Designing a nanobody against ribosomal protein bL9

The target was large ribosomal subunit protein bL9 from Shewanella piezotolerans: MNVILLDKIANLGNLGDQVSVKAGYARNFLLPQGKAVVANAANTEVFEARRAELEAKLAEELAAASARAEKITALEAVVIASKAGDEGKLFGSIGNRDVADAVTAAGVELAKSEVRLPLGALRNTGDFEVEVQLHTEVKAIVKLSVVAED

The starting nanobody, numbered sequentially along its chain, was: EVQLVESGGGLVQPGGSLRLSCAASGRIRRIYMMAWYRQAPGKGRELVAGIIGGTFIGYADSVKGRFTISRDNAKNTLYLQMNSLRPEDTAVYYCVADILDADDDDDDDDDDEDYWGQGTLVTVSS

Structure prediction before any mutation:
Amino acid sequence: MNVILLDKIANLGNLGDQVSVKAGYARNFLLPQGKAVVANAANTEVFEARRAELEAKLAEELAAASARAEKITALEAVVIASKAGDEGKLFGSIGNRDVADAVTAAGVELAKSEVRLPLGALRNTGDFEVEVQLHTEVKAIVKLSVVAED
Amino acid sequence: EVQLVESGGGLVQPGGSLRLSCAASGRIRRIYMMAWYRQAPGKGRELVAGIIGGTFIGYADSVKGRFTISRDNAKNTLYLQMNSLRPEDTAVYYCVADILDADDDDDDDDDDEDYWGQGTLVTVSS
């Protein structure tokens, strides 16, 4: 039985793939749960009408994320002041939310879920380059300056 | 046996609205897809809008923003709300569905035929 997938299914395919499966698997799992439909002419045509819309929306989202990345790249170093002790060690730390809030305050919207800190929160003053992921295919670098508050 | 019955067609002025209904009746085990097609005089049938899996909706470019497809799963009834109608929308509108009939007890890996209604005429004219 040939089916069009309506979702990503592990070891089977991605959204929109036409795959051949055993009829029992389709009839008892994929079709009843809305994970696929029979790959016939009418179903294919309805899916392709929606596919074009989804592709246009994905392109629009990519363009918007790219524009936001350009704005982030154009920012001068974003300054965060935090209490620090001797030798520049912070009493607390600078996490994803702190970075997102600082960049947003600088004029470019950024969510904490978009901030990447692979080595964990920042615990020292200094200059940092923090990667943000704005879209699956769009990354940018935030220039961050952590300074001592007094 | 499964049948599709369209209703709601008629004569309407440009800019007007109509709501089409398609009731699916009979011993239905599952509905996988329902859609509206239309056929204008001298032209082939073309997709207007469809729903796959209850929630996956596709529209033809010519009707996006003016037509809204919906389905009442409790009544097995498909609707097409047509707003801002134009003379180009004049056609016979057909309901089509991919339905698992309760009396169909096997799938031979052959494509099942879709069920088609008789059509309802929509005329958009002054």

All structures and binding effects were computed rather than measured, and may be mistaken.

1. Y32L/M33H was computed to be unfavorable. In the starting CDR1, Y32 had rested against target L31, and M33 against target A42 and N43. A rigid, polar histidine may have fitted less well than flexible methionine, but the variant could not be placed reliably, and neither replacement was tested alone.

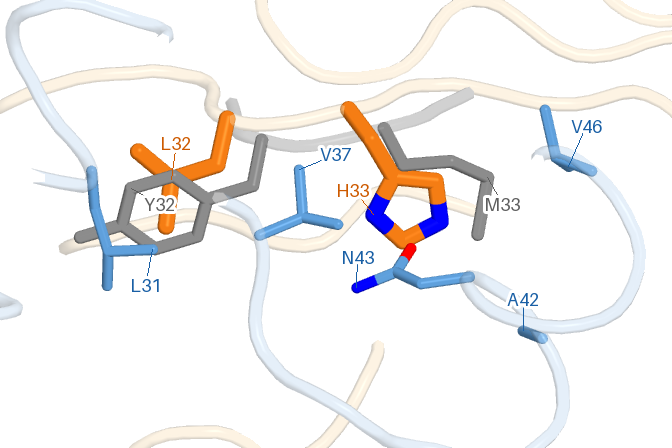
Y32L/M33H is shown with target L31, V37, A42, N43 and V46, with old side chains gray, new ones orange and target residues blue. The close-ups each come from a single predicted structure, whose polar contacts are dashed; some don't hold up in repeat predictions, and the text doesn't count them.

2. R30T/G50L/D109L was also computed to be unfavorable. Binder R30 and D109 had hydrogen-bonded to the backbone at target P32 and M1, respectively, while G50 grazed target V46. Leucine has no side-chain group for hydrogen bonding and needs much more room than glycine, but an uncertain pose left the cause open.

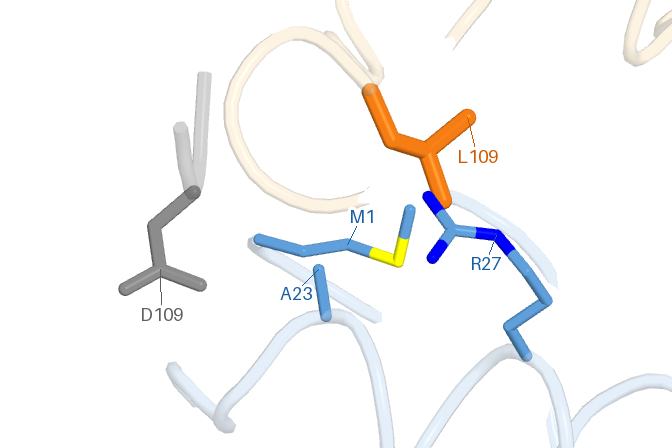
D109L is shown with target M1, A23 and R27, the old binder overlaid on the new pose.

3. For R30S/M33L/I57T, the computed effect was unfavorable. The replacements altered the binder residues that had met target P32, A42 and N43 and, faintly, R50. No dependable binding arrangement emerged to show which mattered.

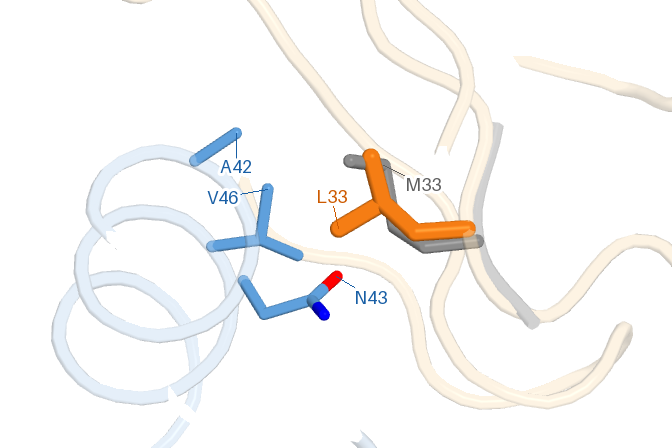
M33L is shown with target A42, N43 and V46.

4. R29Y/D107Y was computed to be neutral and was not kept. Binder position 29 made no lasting contact in either form. At 107, a salt bridge to target R27 gave way to tyrosine packing against that arginine. Elsewhere, binder Y32 gained a hydrogen bond to the target L31 backbone and D114 lost one to target N40, so gains and losses may have cancelled.

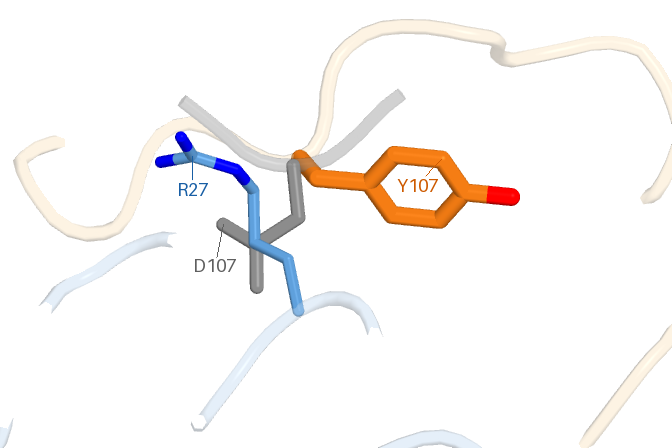
D107Y is shown with target R27, the old binder overlaid on the new pose.

5. I57T/D114L was computed to be slightly favorable and became the parent sequence. Binder T57, like the isoleucine, only brushed target R50. L114 gave up aspartate's hydrogen bond to target N40 for light contact with N40 and A42. Shedding a charge there may have lowered the cost of displacing water, though the two replacements were not tested separately here.

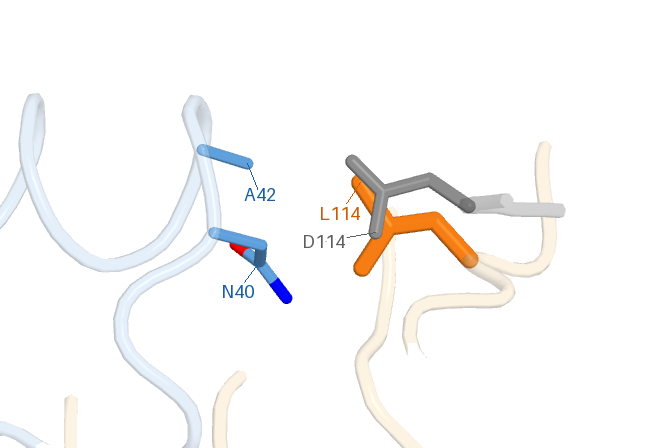
D114L is shown with target N40 and A42.

6. R30L alone was computed to be slightly unfavorable. The binder's arginine had lain against target P32 and hydrogen-bonded to its backbone, whereas leucine found no stable partner. The small penalty suggested that this contact was worth little, or that an unpaired hydrophobic side chain was mildly costly.

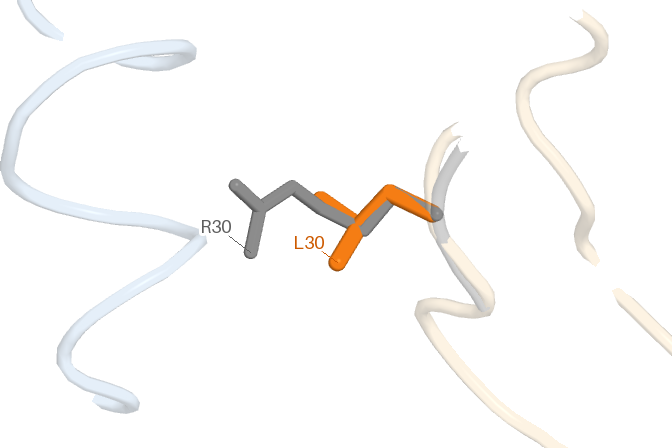
R30L is shown with the old binder overlaid on the new pose and no target residue near enough to draw.

7. G50Q/D107W/D112M was computed to be strongly unfavorable. In the parent sequence, G50 had just reached target V46, D112 had skimmed target V38, and D107 had no persistent contact. The larger side chains may have crowded the interface, but the model was too uncertain to show this.

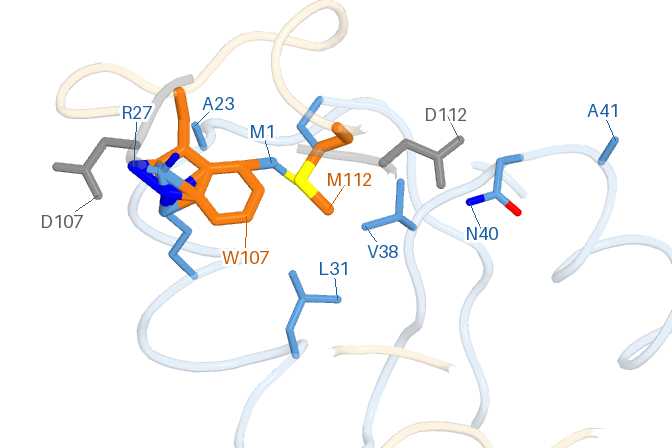
D107W/D112M is shown with target M1, A23, R27, L31, V38, N40 and A41.

8. R30S/Y32Q/E113N, computed to be slightly favorable, was carried forward. Binder S30 lost the contacts with target P32, Q32 still lay against target L31, and position 113 remained without a regular partner. The contacts did not explain the gain, although they indicated that the arginine was dispensable.

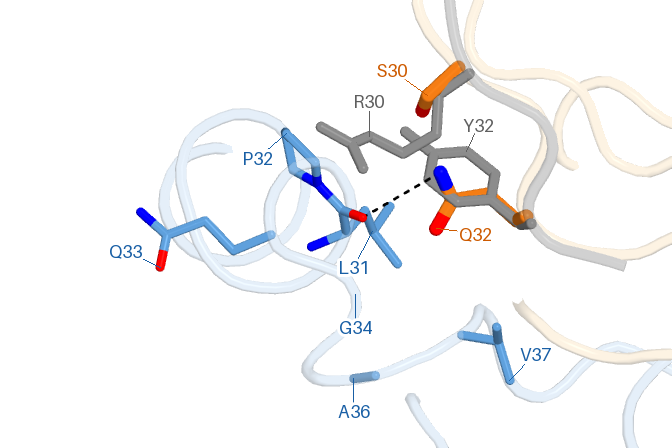
R30S/Y32Q is shown with target L31, P32, Q33, G34, A36 and V37.

9. Q32Y/T57I, restoring two original residues, was computed to be neutral, and the parent sequence stood. Binder Y32 met target L31 as glutamine had, and I57 made only glancing contact with target R50 and E53. Both positions appeared to tolerate either residue, unless opposing effects cancelled.

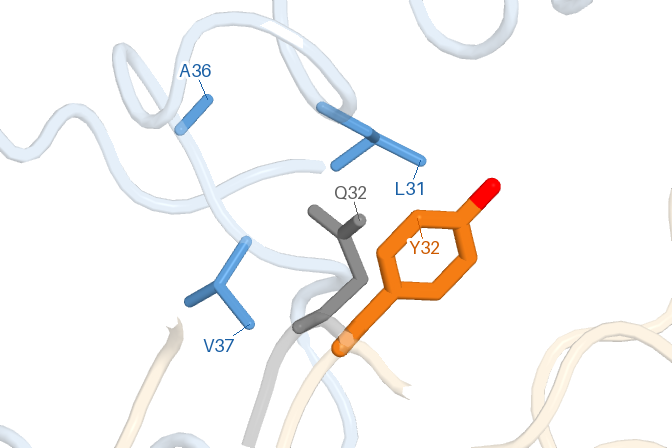
Q32Y is shown with target L31, A36 and V37.

10. M33T/F56I made essentially no computed difference and was set aside. Binder T33 lost methionine's packing against target A42 but added a hydrogen bond to target N43, plausibly an even trade. I56 retained phenylalanine's contacts with target F47 and R50, suggesting that these did not require an aromatic ring.

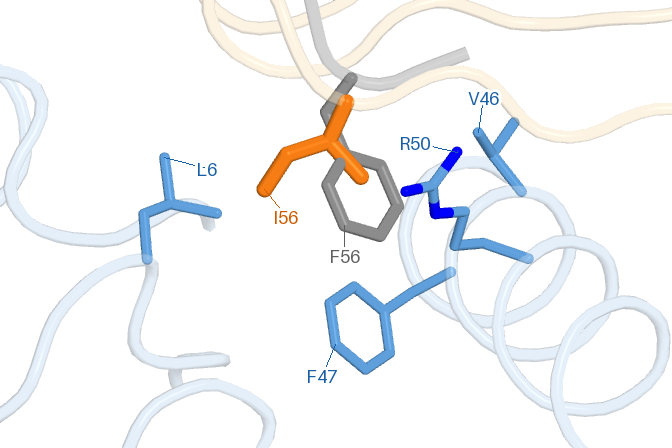
F56I is shown with target L6, V46, F47 and R50.

11. The computed effect of G50N/F56V/D98H was strongly unfavorable. Binder D98 had hydrogen-bonded to target N40 and N43, whose amide groups suit a carboxylate. Histidine may have disrupted that pairing, and asparagine may have crowded target V46, while valine shortened the side chain facing target F47 and R50. Without a trustworthy pose, these possibilities remained unresolved.

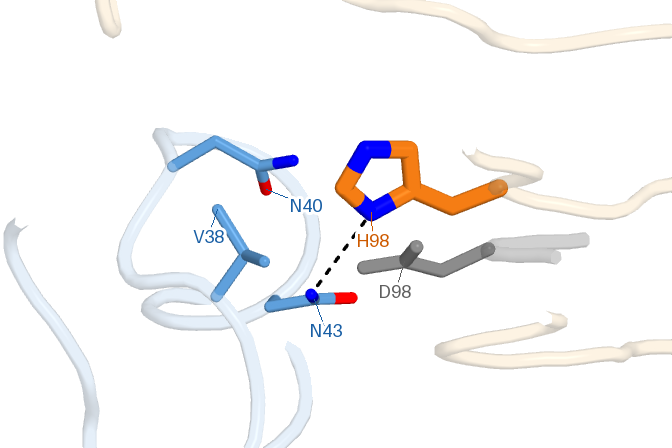
D98H is shown with target V38, N40 and N43.

12. T57I/D104E/D112Y was computed to be neutral and was not adopted. Binder Y112 gained packing against the hydrophobic target residues L31 and V38, and the I57 backbone hydrogen-bonded to target R50. However, E104 lost the contacts with target R27, and binder I52 parted from target L6 and F47. The new contacts apparently only offset the lost ones.

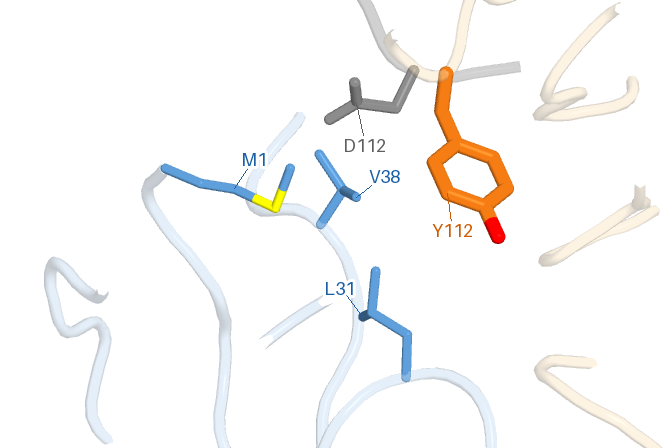
D112Y is shown with target M1, L31 and V38.

13. F56G was computed to be favorable and entered the parent sequence. Phenylalanine had leaned on target F47 and R50, whereas glycine scarcely reached R50. Nearby, binder I52 gained packing with target N43 and lost it with L6, while binder D98 lost its bond to target N40. Since isoleucine at 56 had brought no gain in its variant, removing the side chain or freeing the backbone may have let CDR2 settle better.

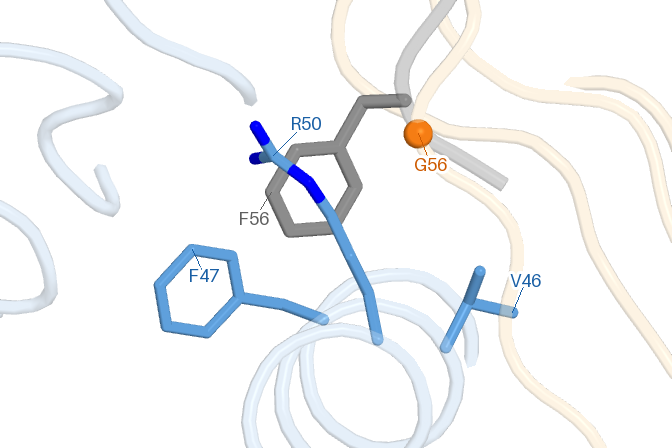
F56G is shown with target V46, F47 and R50.

14. Q32R/G56F was computed to be strongly unfavorable. Both new residues made more contact than the old: R32 hydrogen-bonded to the backbone of target L31 and P32, and F56 pressed against target R50, L54 and K57. Yet the binder shifted, separating its M33 from target V46 and its I52 from target V37 and N43. Local gains seemed to come at the expense of central packing.

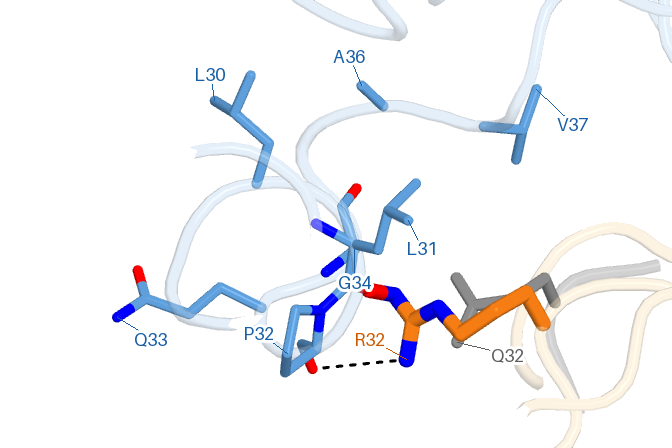
Q32R is shown with target L30, L31, P32, Q33, G34, A36 and V37.

15. D101L/D111A was computed to be slightly favorable and was kept. Binder position 101 had no consistent contact before or after, and A111 exchanged packing with target M1 for a faint touch on V38. Elsewhere, binder L100 gained contact with target L31, as did Y59 and K64 with target E53. The benefit may have been indirect, through rearrangement of the very acidic CDR3.

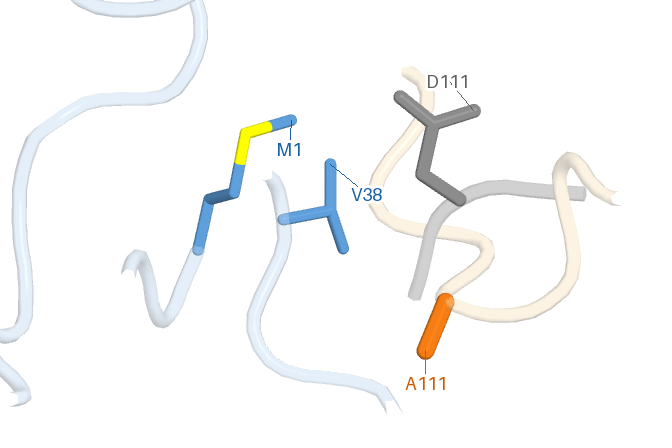
D111A is shown with target M1 and V38.

The best design carried R30S/Y32Q/F56G/I57T/D101L/D111A/E113N/D114L. It was computed to be far more favorable than the start, with moderate confidence in its modelled interface. Its sequence was: EVQLVESGGGLVQPGGSLRLSCAASGRIRSIQMMAWYRQAPGKGRELVAGIIGGTGTGYADSVKGRFTISRDNAKNTLYLQMNSLRPEDTAVYYCVADILLADDDDDDDDADNLYWGQGTLVTVSS

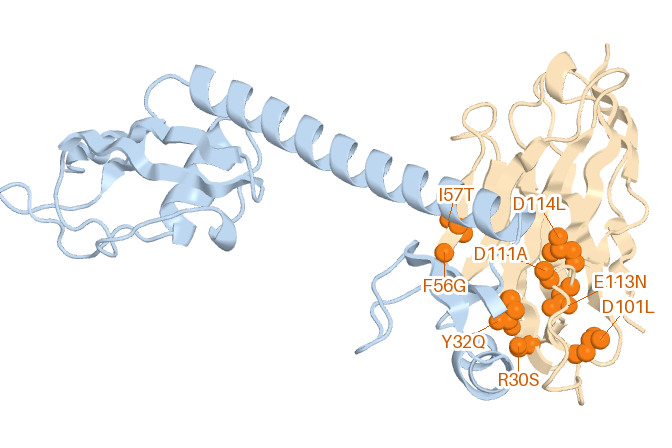
The final complex is shown with the target pale blue, the binder pale orange and side chains that differ from the start as orange spheres.

Overall, the predictions favored hydrophobic binder residues M33, L47 and I52 against the target helix bearing A42, V46 and F47. Polar partners surrounded them: binder Y37 hydrogen-bonded to target E45 and D98 to target N40 and N43, while binder K64 and D104 formed salt bridges with target E53 and R27, respectively. Binder Q32 and L100 covered target L31, and L114 lay against target N40 and A42. Most of these roles rested on modelled contacts rather than individual replacements.

The clearest predicted preference was for glycine at binder position 56. The predictions also favored keeping binder G50, since every variant that enlarged it fared worse, although always alongside other replacements. They argued mildly against leucine at binder position 30, and strongly against adding bulk at 32 and 56 together, where extra contacts came with a loss of central packing.